Biochemist: The target is CsoR, a copper-sensing transcriptional repressor, and the binder has 63 residues.
Target: MQMNNRSDNRGTSPHPDHDHAQHAYVHSQAEKKAVINRLSKAVGHIEAIKRMVENDADCSQILIQLAAVKAAINNTGNLVLKNHISHCIVQAAKEGDEKAISDLNTAIDRFIK
Starting binder: SKSFTERLIDQYENQIERLDREMARLDDDDPEDRTFRRNAEQKKAIFRIIISKLRIALAAERQ

In silico complex, binder last:
Amino acid sequence: MQMNNRSDNRGTSPHPDHDHAQHAYVHSQAEKKAVINRLSKAVGHIEAIKRMVENDADCSQILIQLAAVKAAINNTGNLVLKNHISHCIVQAAKEGDEKAISDLNTAIDRFIK
Amino acid sequence: SKSFTERLIDQYENQIERLDREMARLDDDDPEDRTFRRNAEQKKAIFRIIISKLRIALAAERQ
Repeated sequence: MQMNNRSDNRGTSPHPDHDHAQHAYVHSQAEKKAVINRLSKAVGHIEAIKRMVENDADCSQILIQLAAVKAAINNTGNLVLKNHISHCIVQAAKEGDEKAISDLNTAIDRFIK
Repeated sequence: SKSFTERLIDQYENQIERLDREMARLDDDDPEDRTFRRNAEQKKAIFRIIISKLRIALAAERQ
């Protein structure tokens, strides 16, 4: 259906070197957006918990919601760590970059104990 | 002679083995030991992801 119109959306040439940078940028922006979306949901959840406290909600229900936010933050941290691994480990290995490896290991130990 | 990538794989595999030995000494009736096991399993899962990516990179180096 559309392949012959494939001079494509980029028109003819406005972005030749930009393609490589755009691919890296898009991956980084997509990962950033996923983390921000999870953080935004956690903020909204925290705001709801604040209203529960203001309205004298049952203490056990408040604790259940706090536990859910804690889990969401932990899962977000796991996503950040996995994104960091994806960006760092293969290039660090190719370059023999022992400092990058050490920094990655430190981040793992600090986040997970 | 091992490449840098192979040595990294060995290092992360050794860390998994160390965590397994430490977990073998835990008392699962103790709440603090259950927390330690949970955290150790999370670390192992991350180390396995790292090893998987390094093995792919190692295979590409040898192509």
How does it sit?

Structural biologist: Its first helix lays F4, L8 and Y12 along the target between A93 and N105. Its second follows a largely hydrophobic strip including target I85, I89, I108 and I112. All structures and binding outcomes here are computed, not measured.

Biochemist: If I introduce F4L and K53H, does binding go down? Binder F4 touches target A93, G96, E98 and I101; K53 touches I85, S86 and I89.

Structural biologist: Yes, predicted binding drops. Leucine loses target E98, and histidine keeps only S86. Both probably lack reach, but their effects can't be separated.

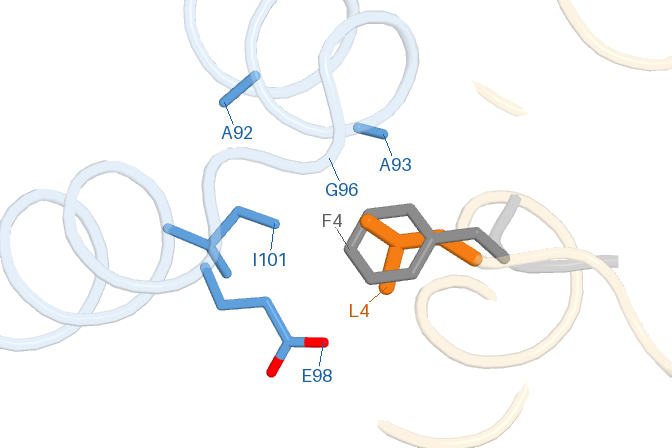
F4L near target A93, E98 and I101, old binder superimposed on the new pose, with the old side chain gray, the new orange and target residues blue. Only one of the repeated predictions is pictured each time, with dashes for its possible hydrogen bonds; the description keeps to bonds found in a majority of the models.

Biochemist: Are Q11G, I46L and I51L favourable? Only I46 has steady contacts, with target I108 and I112.

Structural biologist: Favourable, as predicted, and this becomes the working design. L46 adds target L81, K82 and I85, perhaps because leucine branches farther from the backbone. The other two remain off the interface, though they could contribute indirectly.

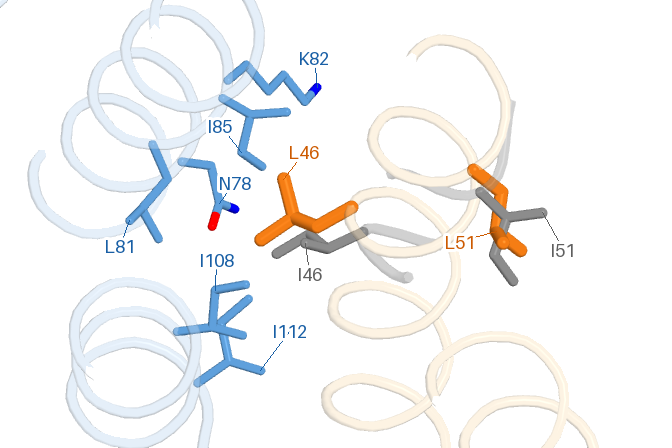
I46L and I51L with target L81, I85 and I108.

Biochemist: What do F47W and I49L do? They replace residues resting on target I108 and K82, respectively.

Structural biologist: They strengthen predicted binding, and both join the working design. W47 only grazes target I108, but L49 adds I85, while binder K43 gains target I108 and binder I50 gains L104. The second helix may sit more snugly.

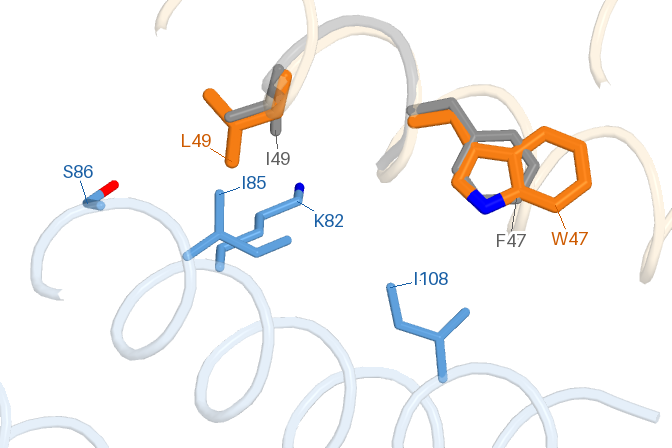
I49L and F47W with target K82, I85 and I108.

Biochemist: Do D28P and K53L improve on the working design? D28 is in a loop without steady contacts; K53 now touches target S86 and I89.

Structural biologist: No, predicted binding is on a par, so neither is kept. L53 trades target S86 for I85, and binder I50 loses L104. Leucine may substitute for lysine's hydrocarbon stem.

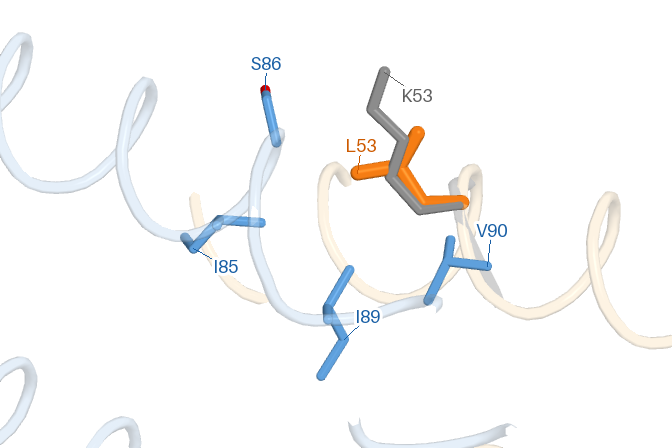
K53L with target I85, S86 and I89.

Biochemist: With N14G, D29G and A57V, does binding fall? Only A57 touches the target, at V90.

Structural biologist: No, it holds steady in the model. Valine still meets target V90, while binder L8 loses A93. The extra bulk apparently finds nothing new, and the working design stands.

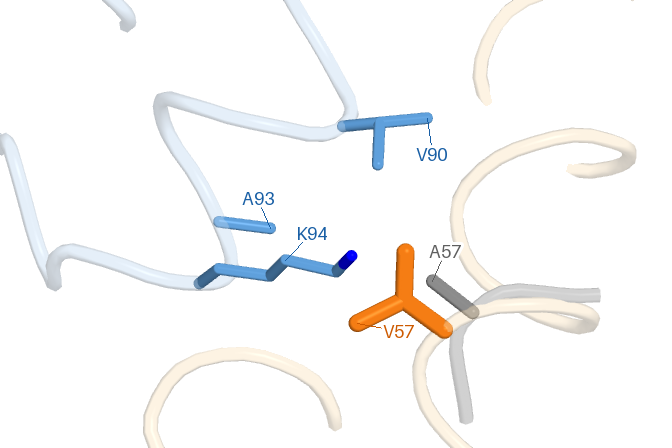
A57V with target V90 and A93.

Biochemist: Is the mutant with L8G, K53L and A57M favourable? L8 covers target A93 and I101, K53 covers S86 and I89, and A57 meets V90.

Structural biologist: Strongly unfavourable in the prediction, with no reliable pose. K53L was tolerated earlier, so suspicion falls on the others. Glycine removes a hydrophobic side chain and tends to destabilise helices.

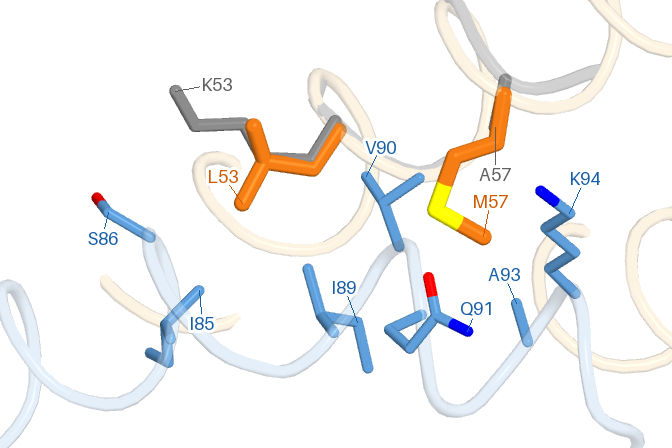
K53L and A57M, overlaid on the earlier pose, with target I89 and V90.

Biochemist: What about F4W and I50S? F4 spans target A93 to I101, and I50 lies against I85, I89 and L104.

Structural biologist: Predicted binding weakens greatly. Tryptophan loses target I101, and serine only brushes I85 and I89. Binder N39 gains target I112, but K43 loses its hydrogen bond there. A small polar residue probably leaves the hydrophobic strip poorly covered.

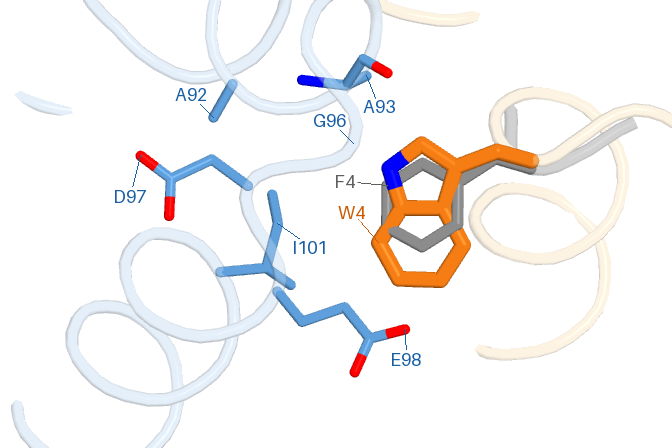
F4W with target A93, E98 and I101.

Biochemist: Is the D30S and W47Y mutant an improvement? Loop residue D30 has no steady contact, and W47 skims target I108.

Structural biologist: No, computed binding is comparable, and we keep the working design. Tyrosine settles against target I108 without evident benefit, suggesting that tryptophan isn't essential.

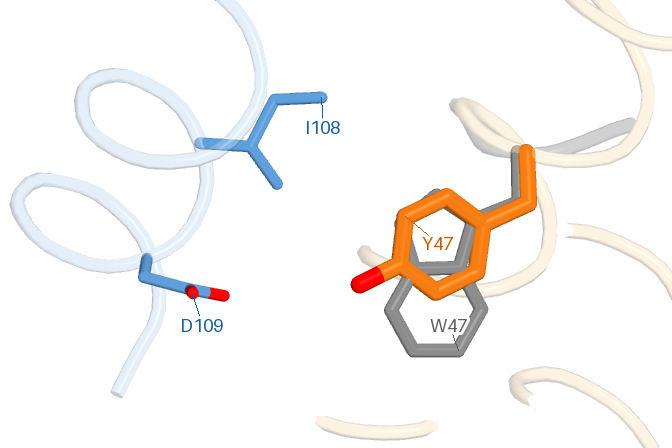
W47Y with target I108 and D109.

Biochemist: Do Q15R and A57V lower binding? Q15 has no steady partner, and A57 touches target V90.

Structural biologist: No, the prediction stays about level, so neither is adopted. Arginine just grazes target N105, and valine again meets only V90, so both seem to add little.

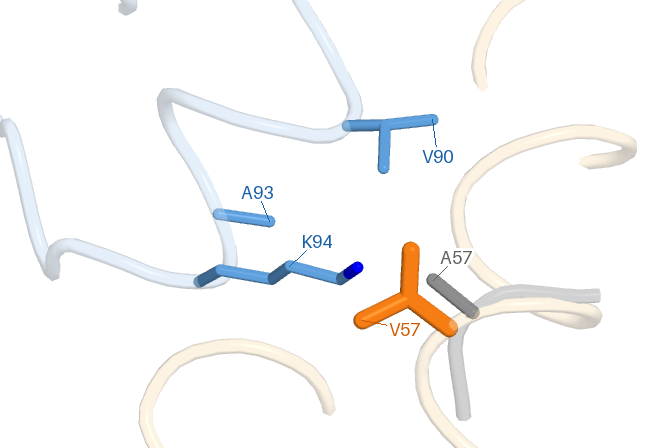
A57V with target V90, A93 and K94.

Biochemist: Are F4L, L49Y and L54I favourable together? F4 sits between target A93 and I101, L49 on K82 and I85, and L54 on I89.

Structural biologist: No, predicted binding is far weaker. Y49 and I54 keep those partners, but L4 loses target A93 and I101. Binder L8, K43 and L46 lose target A93, I108 and I85, respectively, suggesting that both helices loosen.

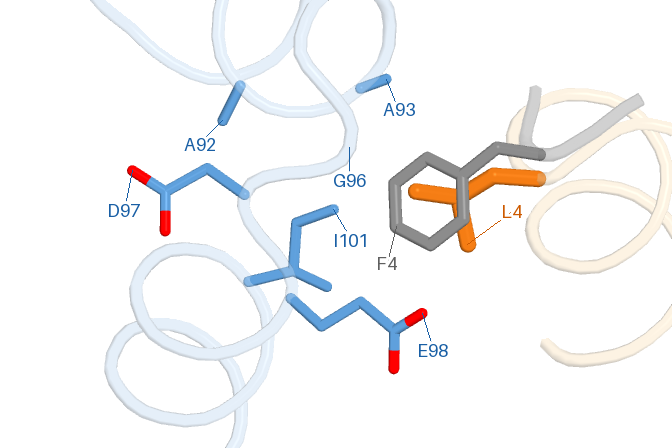
F4L with target A93, G96 and I101.

Biochemist: What happens with F4D and L54F, replacing the ring beside target E98 and I101 and the leucine on I89?

Structural biologist: Modelled binding weakens sharply. Aspartate makes no steady contact, perhaps repelled by target E98. F54 adds target A93, but binder L8 loses it, and I50 loses target I89 and L104. The larger ring may displace its neighbours.

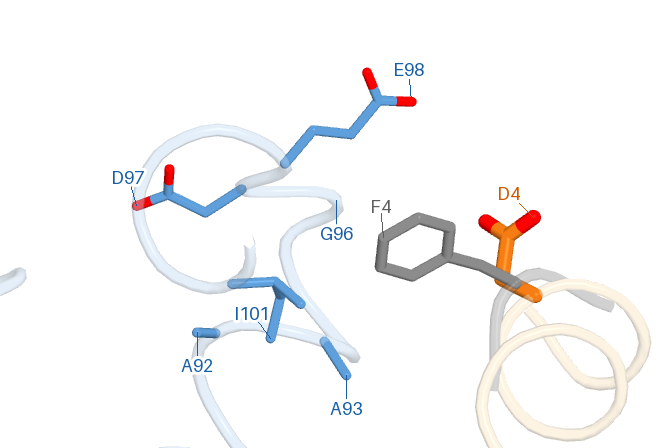
F4D with target D97, E98 and I101.

Biochemist: Do Y12L and L54Y beat the working design? Y12 hydrogen-bonds to target N105, and L54 rests on I89.

Structural biologist: No, predicted binding declines steeply, and the placement is uncertain. Leucine's side chain can't form that hydrogen bond, and tyrosine may crowd target I89, but those are guesses from chemistry.

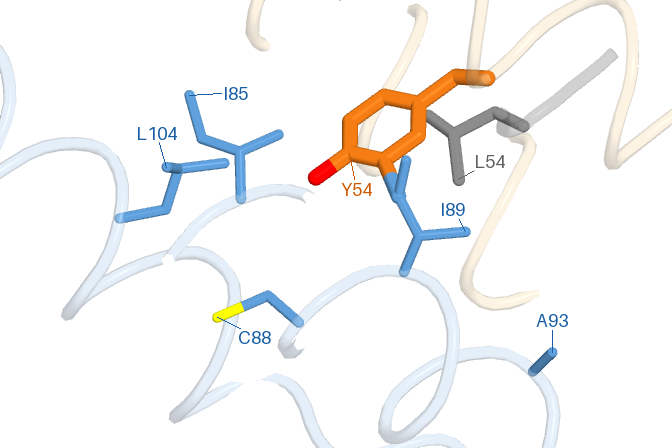
L54Y with target I85, I89 and A93.

Biochemist: If I introduce F4L, Y12D and Q42M, does binding drop? F4 covers target A93 and I101, Y12 bonds to N105, and Q42 now hydrogen-bonds to N74 and touches I112.

Structural biologist: Yes, the predicted drop is large, with no dependable pose. Removing both aromatic rings from the first helix could cost much of its packing, and methionine lacks glutamine's amide.

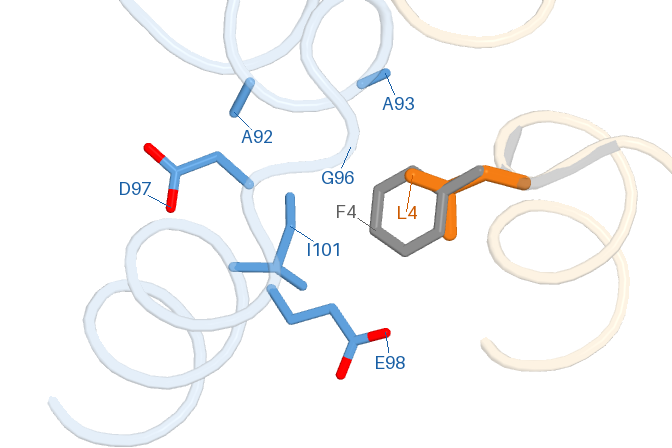
F4L, overlaid on the earlier pose, with target A93 and I101.

Biochemist: Are L46P and L49F favourable? L46 touches target L81, K82, I85, I108 and I112; L49 shares K82 and I85.

Structural biologist: Unfavourable, the model says. F49 keeps its partners, but P46 loses target K82 and I85. Binder Q42 slips off target I112, and K43 loses I108 and its bond to I112. Proline, lacking a backbone amide hydrogen, probably distorts this helical turn.

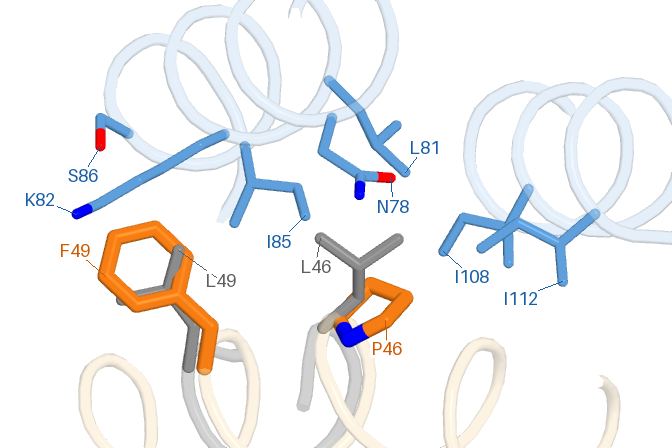
L46P and L49F with target K82, I85 and I108.

Biochemist: What do T5V, I50H and L54N do? T5 brushes target A93, I50 covers I85, I89 and L104, and L54 shares I89.

Structural biologist: They greatly weaken predicted binding, leaving no trustworthy pose. Histidine and asparagine would press polar groups against hydrophobic residues, plausibly giving up water with little in return.

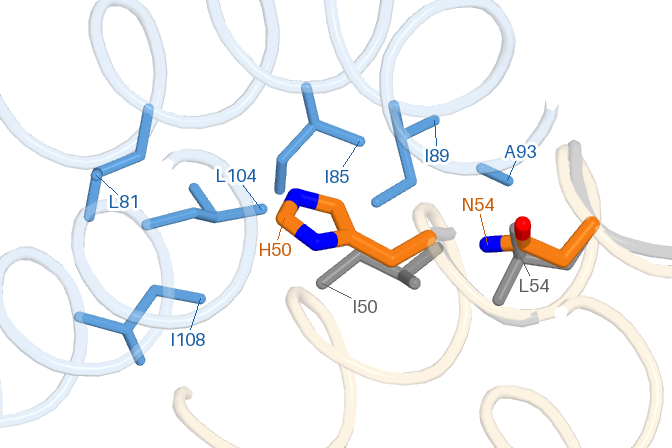
I50H and L54N, overlaid on the earlier pose, with target I85, I89 and L104.

Biochemist: Is the Y12F, Q42M and I50W mutant better? Y12 and Q42 bond to target N105 and N74, and I50 sits on I85, I89 and L104.

Structural biologist: No, predicted binding is much poorer. Both hydrogen bonds go, with F12 now touching target I89. W50 adds target N105 and I108, and binder W47 bonds to N105, but K43 loses target I112 and L46 loses L81. Tryptophan may wedge into the interface at its neighbours' expense.

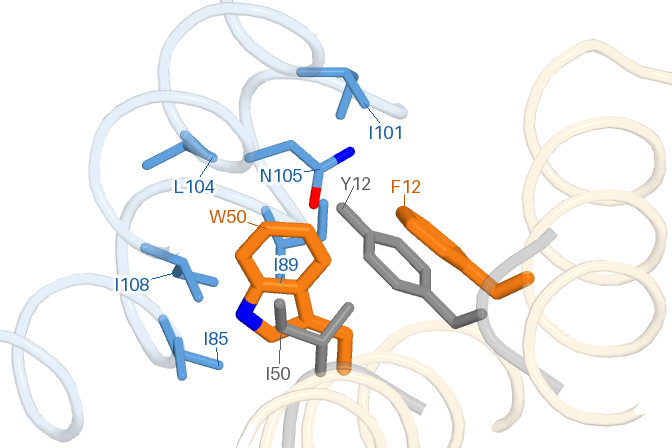
I50W and Y12F with target I89, L104 and N105.

Biochemist: Does binding go down with F4I, Q42S and L54Q? The old residues meet the target around I101, N74 and I89, respectively.

Structural biologist: Yes, heavily in the prediction, and the pose is unresolved. The first two changes shorten side chains and the third puts an amide against a hydrophobic surface; any could be responsible.

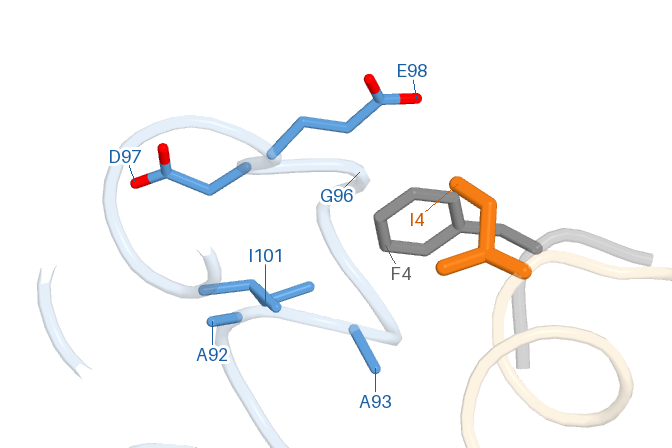
F4I with target A93, E98 and I101.

Biochemist: Are Q42L, L49P and L54P favourable? Q42 meets target N74 and I112, L49 meets K82 and I85, and L54 meets I89.

Structural biologist: They're predicted to be very unfavourable, with no convincing pose. Two prolines probably disrupt the second helix, obscuring any effect of losing the glutamine.

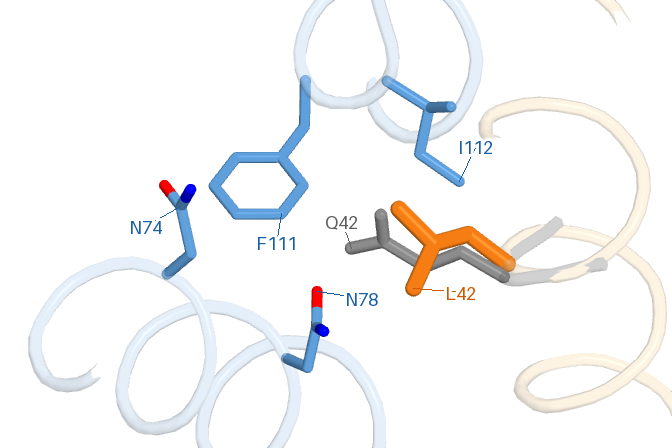
Q42L with target N74 and I112.

Biochemist: What do K43F, L49Q and L54W do? K43 touches target I108 and I112, forms a salt bridge with D109 and hydrogen-bonds to the I112 backbone. The leucines cover target K82, I85 and I89.

Structural biologist: Computed binding weakens severely, and no placement is reliable. Phenylalanine can supply neither the salt bridge nor that hydrogen bond, while glutamine's polarity and tryptophan's bulk may suit the strip poorly.

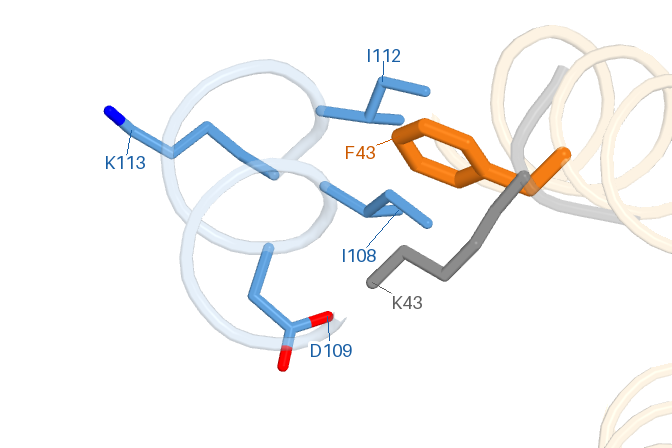
K43F, overlaid on the earlier pose, with target D109 and I112.

Biochemist: Which design comes out best?

Structural biologist: The one carrying Q11G, I46L, F47W, I49L and I51L. It has a confidently modelled interface and is predicted to bind far better than the start.
Final binder: SKSFTERLIDGYENQIERLDREMARLDDDDPEDRTFRRNAEQKKALWRLILSKLRIALAAERQ

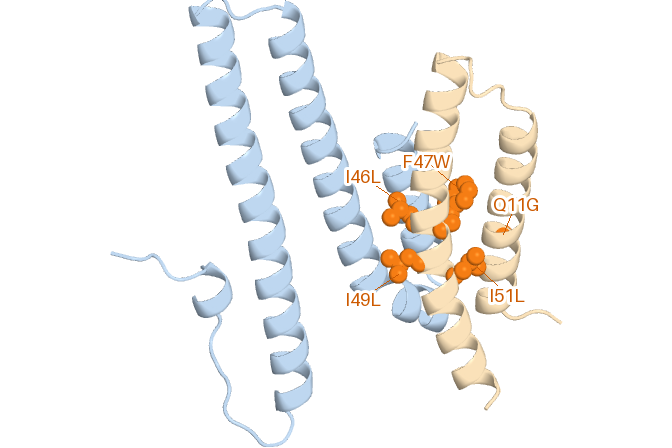
The final complex, target pale blue and binder pale orange, with side chains that differ from the start as orange spheres.

Biochemist: So what does this target want?

Structural biologist: The predictions favour medium-sized hydrophobic side chains on an unbroken second helix: binder L46, L49, I50 and L54, covering the target strip that includes L81, I85, I89 and I108. On the first helix, they favour F4 and L8 over target A93 and I101. Polar contacts complete the interface: binder Y12 with target N105, Q42 with N74, and positively charged K43 with D109.

There appears to be latitude for tyrosine at binder position 47, leucine at 53 and valine at 57. The results argue against replacing F4, removing those polar contacts, putting polar residues or large rings at 50 and 54, and introducing helical prolines. Every mutant combines changes, so each single-position preference remains an inference.